Scientist: This site mixes exposed hydrophobic side chains with charges and backbone groups that need hydrogen-bond partners. How does a minibinder satisfy them together? The target is coenzyme PQQ synthesis protein D (PqqD) from Bacillota.

Target: MKLKNGIVTNSIDGESFAIATGEASKSFNGLIKNNPTAAYIFELLKTEQTEESIVKAMMDKYEVDEATVKADVNELLNLLKSKNLIEE

Starting binder: SEDLRRFEEYRRRLRAAIASSRPSPEYLRRAEVFFRENDRLARKARNNPEVLRALAQNMREALERVERGEYGGAGNEPAAVGLGFLTANQ

Predicted complex (target, then binder):
């Protein structure tokens, strides 16, 4: 899975965000405000990923237990899928 | 900048198009949040043409949907504005 084309990500003054344009904007036309962990997952999703590869990358980067990481990753991925922002 | 002028023009037209669509009070509240956040980012991005172009394109695409009546009934939620993922980063 990966992000649909047209999602522009950036960080300004410590604020991370994503803007849906083009194909991504057809199903979702808003601004996405990301905390640092969501921003990292968005960067991972610029290339092909599995839920498992995202969880592994998060555990490598953060000192958080696996159950917490799995729950947060699953919740974010389900949200992105519900907005049709994921290309499976 | 040219990108900033485009953003401001599309925002003005989108606001007018929404007002003409007789939106619900709930939609209006969400739309005002959407406009406020876009304006805030555009001000921060004055020297970032990639971001300004994306904001202008997003605003134009929203305007085109409203003009075509494709905003999903009166309540097409700019809830998209509030899509913020907050993970407990422990």
């Amino acid at each position: 899975m990966k992000l649909k084309n047209g999602i522009v990500t950036n960080s300004i003054d410590g604020e991370s965000f994503a803007i849906a344009t083009g194909e991504a904007s057809k199903s979702f036309n808003g601004l996405i405000k990301n905390n640092p962990t969501a921003a990292y997952i968005f960067e991972l999703l610029k290339t092909e990923q599995t839920e498992e590869s995202i969880v592994k990358a998060m555990m490598d980067k953060y000192e958080v237990d696996e159950a917490t990481v799995k729950a947060d990753v699953n919740e974010l991925l389900n949200l992105l899928k519900s907005k049709n922002l994921i290309e499976e | 900048s040219e990108d900033l002028r485009r953003f401001e023009e599309y925002r003005r037209r989108l606001r007018a198009a929404i007002a003409s669509s007789r939106p619900s009070p709930e939609y209006l509240r969400r739309a005002e949040v959407f406009f406020r956040e876009n304006d805030r980012l555009a001000r921060k991005a004055r020297n970032n043409p990639e971001v300004l172009r994306a904001l202008a394109q997003n605003m134009r695409e929203a305007l085109e949907r409203v003009e075509r009546g494709e905003y999903g009934g009166a309540g097409n939620e700019p809830a998209a504005v509030g899509l913020g993922f907050l993970t407990a980063n422990q």

Colleague: We can compare each candidate with the best design so far. All structures and effects on binding are computational predictions, not measurements.

Scientist: What does K44S/A54K do to the binder?

Colleague: It is predicted to be strongly deleterious. Ser44 gives up lysine's salt bridge to target Glu15. Ala54 sits against target Val8 and Ile19, whereas Lys54 keeps only Val8 and brings charge to a hydrophobic patch. Either mutation could be responsible.

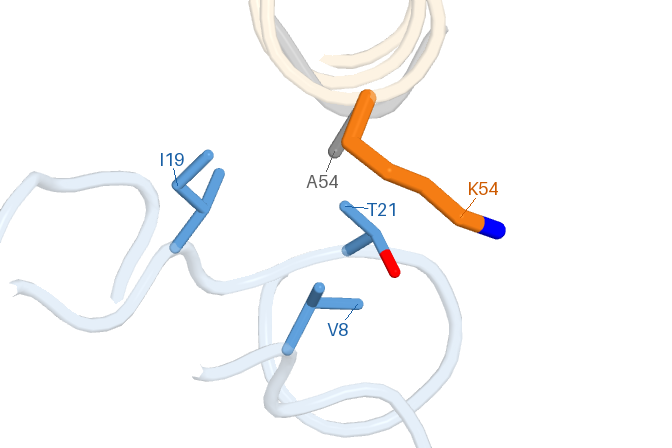
A54K beside target Val8, Ile19 and Thr21, with the old side chain gray, the new one orange and target residues blue. Only one of the repeated predictions is pictured each time, with dashes for its possible hydrogen bonds; a bond that most other predictions lack is treated as absent in the text.

Scientist: And A88L?

Colleague: Predicted binding is improved, so it is carried forward. Ala88 only grazes target Asp72. Leu88, on the binder's strand, nestles against target Ile32, Phe42 and Leu76, and its backbone pairs with target Lys33 and Asn35. Hydrophobic burial or strand pairing could explain the gain.

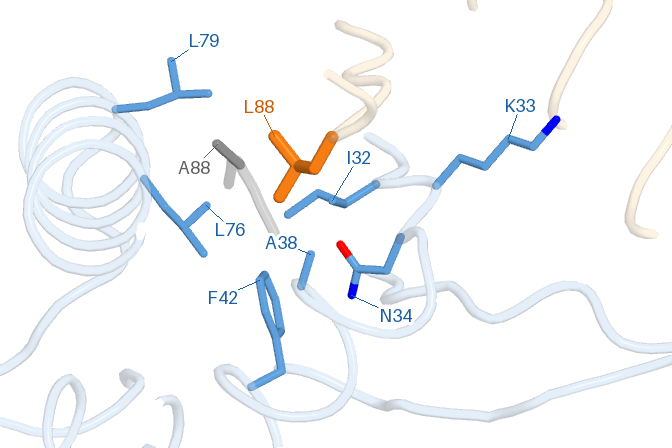
A88L near target Ile32, Phe42 and Leu76, with the old binder laid onto the new pose.

Scientist: What about A62I?

Colleague: Predicted affinity decreases. In helix 3, the backbone of Ala62 hydrogen-bonds to target Asn29. Ile62 merely rests against that residue, and binder Asn58 loses its own backbone bond to it. The branched side chain probably crowds this polar spot.

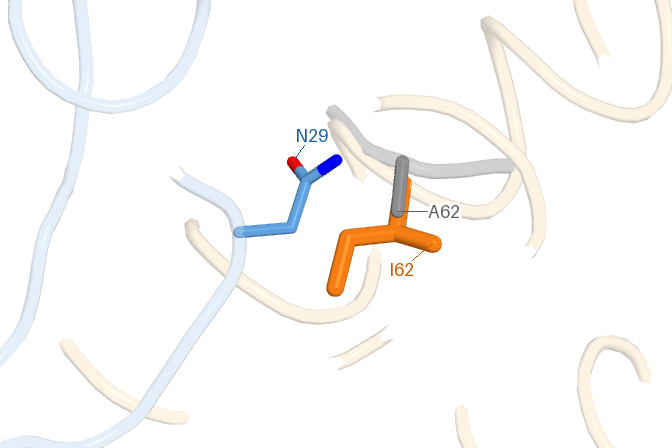
A62I beside target Asn29.

Scientist: How does A54I fare?

Colleague: It is predicted to diminish binding. Ile54 keeps target Val8 and Ile19 and adds Asn10, but binder Leu55 leaves Ile19, and binder Asn58 loses hydrogen bonds to target Ala20 and Asn29. Extra bulk seems to unseat helix 3, even when it is hydrophobic.

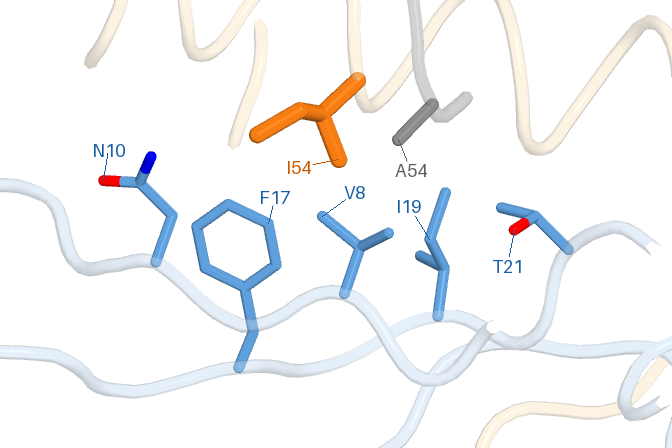
A54I with target Val8, Asn10 and Ile19.

Scientist: And the candidate with N38W/A54W?

Colleague: Predicted binding is greatly reduced. Trp38 only brushes target Leu31, which Asn38 lies against. Trp54 spreads onto target Thr9, Asn10 and Phe17, while hydrogen bonds from binder Glu50 to target Asn10 and binder Ala62 to target Asn29 vanish. That fits limited room at 54, though Trp38 may contribute.

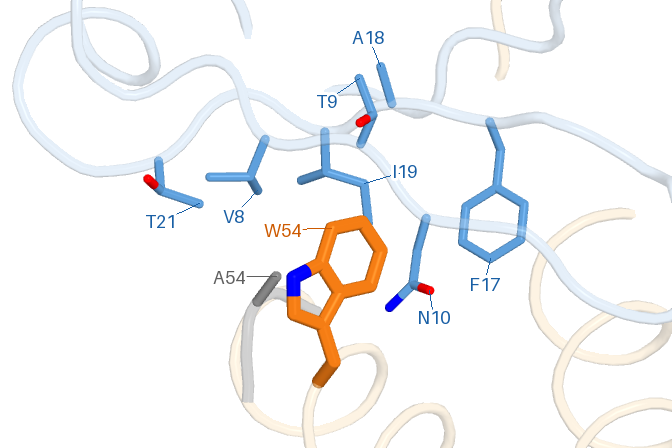
A54W among target Val8, Thr9, Asn10, Phe17 and Ile19.

Scientist: What happens with V51L/G82I?

Colleague: The pair is predicted to destabilize the complex severely. Leu51 trades target Phe17 for Ile19. In the binder's loop, Ile82 reaches target Phe28, Leu79 and Lys83, and its backbone pairs with target Leu31 and Lys33 instead of Asn29. This suggests that the strand slips out of register, although neither mutation is tested alone.

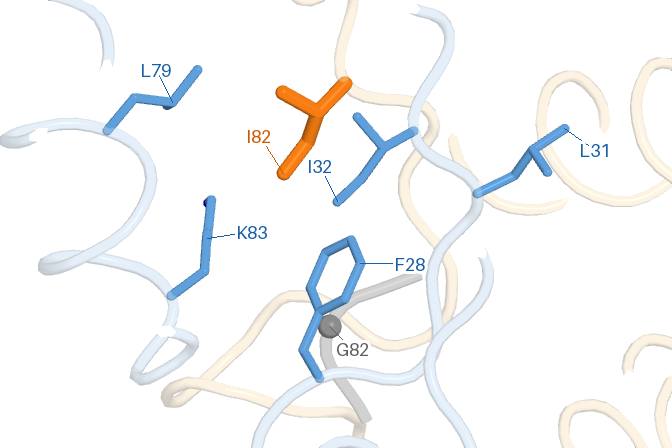
G82I near target Phe28, Leu31, Leu79 and Lys83, with the old binder laid onto the new pose.

Scientist: How about Q57Y?

Colleague: It is predicted to be deleterious. Tyr57 retains glutamine's contact with target Thr21 and hydrogen-bonds to the backbone of target Gly22. However, binder Glu61, a helical turn away, loses its hold on target Thr21, Gly22 and Ser25. The ring apparently displaces a useful neighbor.

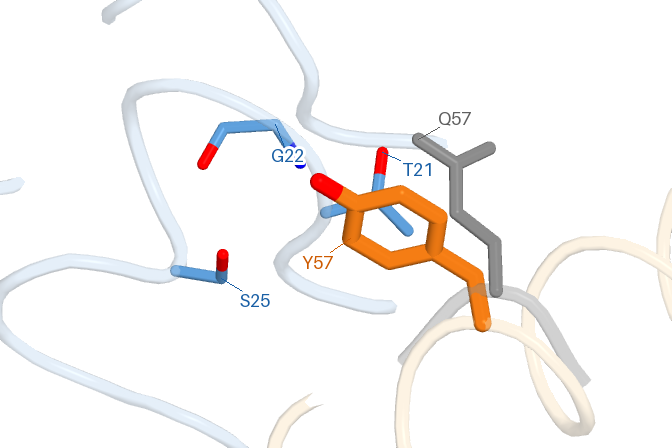
Q57Y beside target Thr21, Gly22 and Ser25.

Scientist: What does P23F/N38H do?

Colleague: It is predicted to boost binding, and both mutations join A88L in the best design so far. Loop position 23 has no steady target contact before or after, and His38 meets target Leu31 as asparagine does. Binder Gly84 gains a backbone hydrogen bond with target Asn29, but the contacts don't reveal which mutation helps, or why.

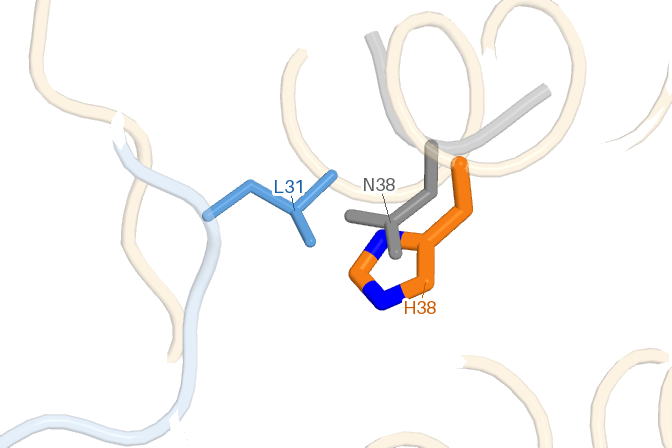
N38H beside target Leu31.

Scientist: And H38F from there?

Colleague: Predicted binding is reduced. Phe38, in helix 2, touches target Gly30 as well as Leu31, but binder Asn58 and Gly84 lose backbone bonds to target Asn29. The larger, nonpolar ring may fit less comfortably beside that network.

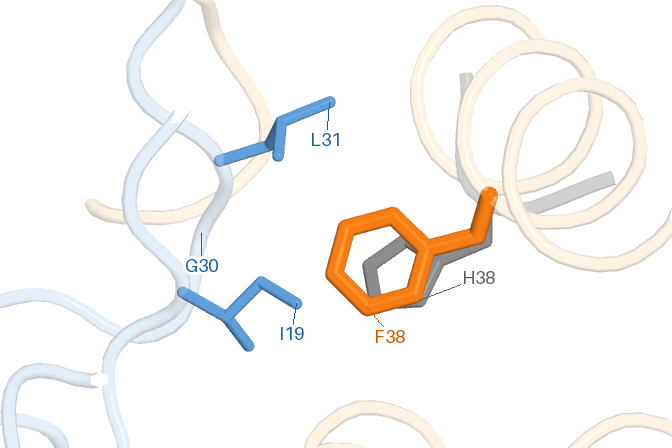
H38F with target Ile19, Gly30 and Leu31.

Scientist: What about F34N?

Colleague: It is predicted to destabilize the complex. Phe34 covers target Gly30, whereas Asn34 hydrogen-bonds to the backbone of target Leu31. The pose shifts, and binder Gly84 unpairs from target Asn29 and Leu31. Glycine leaves a flat surface that probably suits an aromatic ring.

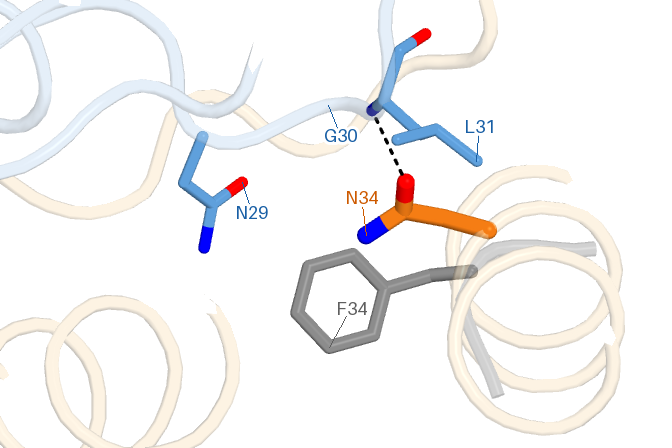
F34N near target Asn29, Gly30 and Leu31.

Scientist: And N48H?

Colleague: It is predicted to be neutral and is not kept. Either side chain leans on target Ile12 from a binder loop, which suggests some tolerance here. Binder Arg65 loses contact with target Lys26 at no evident cost.

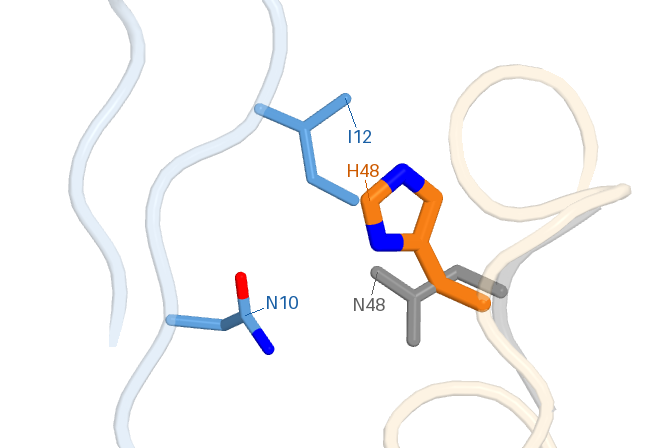
N48H beside target Asn10 and Ile12.

Scientist: How does F34N/A45F fare?

Colleague: Predicted affinity decreases sharply. Asn34 leaves target Gly30 and finds no steady partner. Ala45 hardly reaches target Ile12, while Phe45 engages both Ile12 and Phe17, yet binder Glu50 loses its bond to target Asn10. Since F34N alone costs less, bulk at 45 probably adds to the damage.

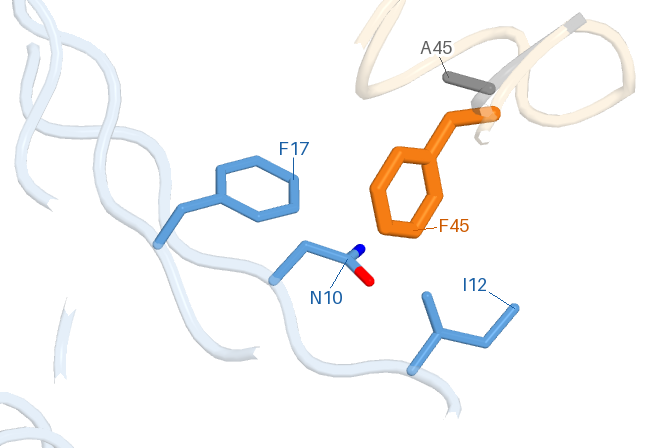
A45F among target Asn10, Ile12 and Phe17.

Scientist: What about K44Y/E50D?

Colleague: This candidate is predicted to diminish binding. Tyr44 only skims the target, lacking lysine's salt bridge to Glu15 and hydrogen bond to the Ile12 backbone. Asp50 keeps glutamate's charge but is apparently too short to reach target Val8 and Asn10. Either loss could matter.

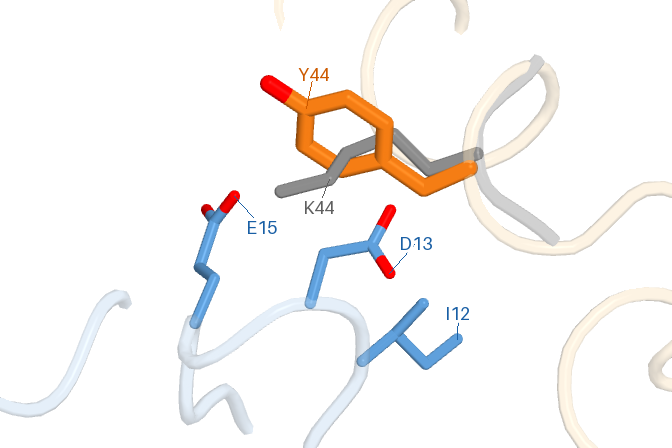
K44Y beside target Ile12, Asp13 and Glu15.

Scientist: And K44F/R65H?

Colleague: Predicted binding is strongly reduced. Phe44 still touches target Ile12 but cannot form the salt bridge. At the end of helix 3's contact surface, His65 lacks arginine's hydrogen bonds to target Ser25 and Asn29. Long, positively charged donors seem to suit these positions, though their shares cannot be separated.

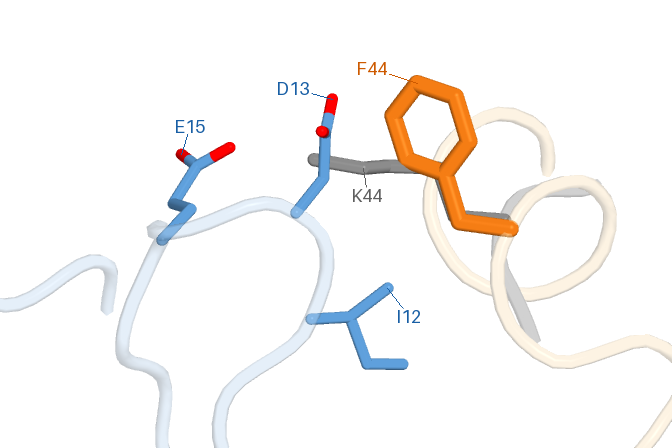
K44F beside target Ile12, Asp13 and Glu15.

Scientist: What happens with the reversal, L88A?

Colleague: Predicted binding is essentially unchanged, and Leu88 stays. Alanine gives up the hydrophobic contacts with target Ile32, Ala38, Phe42 and Leu76, but keeps the backbone pairing with target Lys33 and Asn35. In this background, which includes P23F/N38H, the pairing may matter more than the side chain.

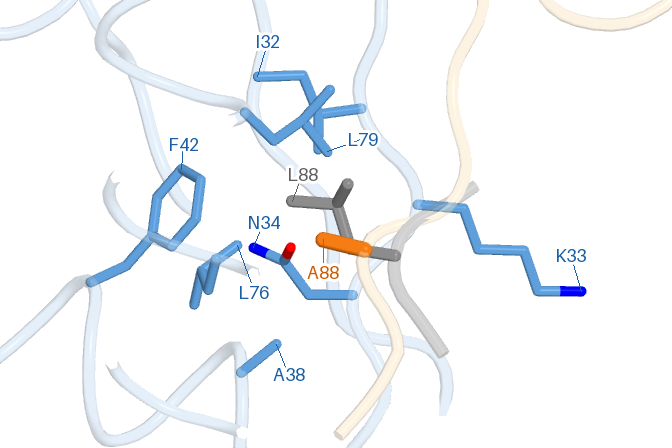
L88A near target Ile32, Ala38, Phe42 and Leu76.

Scientist: And N58L/Y71L?

Colleague: It is predicted to be deleterious. Leu58 keeps target Ile19 and adds Gly30, but lacks asparagine's hydrogen bonds to target Ala20 and Asn29. In the binder's loop, Leu71 loses tyrosine's bond and contact with Asn29. Hydrophobic contact seems a poor substitute for these polar links, though neither mutation is isolated.

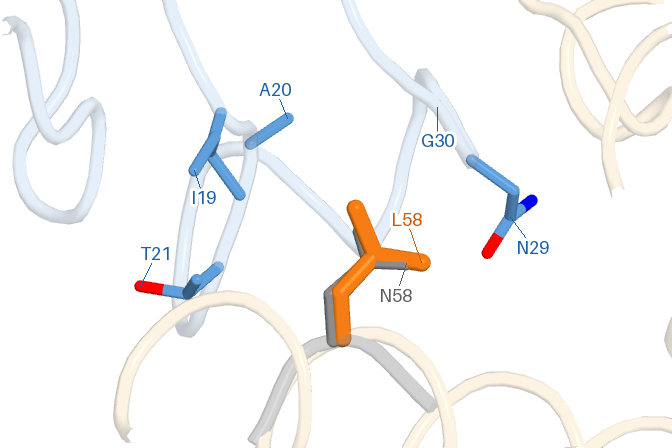
N58L with target Ile19, Ala20, Asn29 and Gly30.

Scientist: Which design comes out best overall?

Colleague: The one carrying P23F/N38H/A88L. Its predicted binding is greatly improved over the start, and its interface is modelled with confidence.

Final binder: SEDLRRFEEYRRRLRAAIASSRFSPEYLRRAEVFFREHDRLARKARNNPEVLRALAQNMREALERVERGEYGGAGNEPAAVGLGFLTLNQ

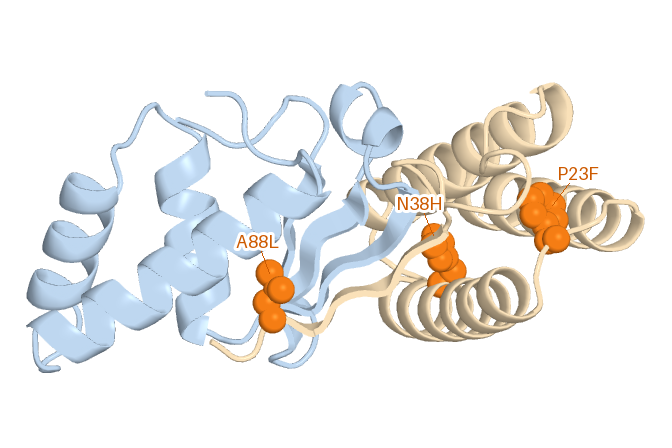
The whole final complex, with the target pale blue, the binder pale orange and the side chains changed by P23F/N38H/A88L as orange spheres.

Scientist: So what does this target want from a binder?

Colleague: The predictions favor backbone pairing from binder Gly82 through Leu88 along target Asn29 to Asn35. Binder Leu86 and Leu88 cover the hydrophobic surface around target Ile32, although alanine serves about as well at 88 in the final design.

On helix 2, they favor an aromatic ring at 34 over target Gly30, histidine rather than phenylalanine at 38, and lysine at 44 facing target Glu15. On helix 3, they favor small alanines at 54 and 62, glutamine over tyrosine at 57, and valine at 51 against target Phe17. Binder Glu50, Asn58, Glu61, Arg65 and Tyr71 supply hydrogen bonds. The preferences at 44, 50, 51, 58, 65, 71 and 82 rest on paired mutations, so they are less certain.

They disfavor adding bulk where the helices already sit close, and swapping polar partners for hydrophobic side chains. New contacts seldom appear to compensate for disturbing the strand register or the hydrogen bonds around target Asn29.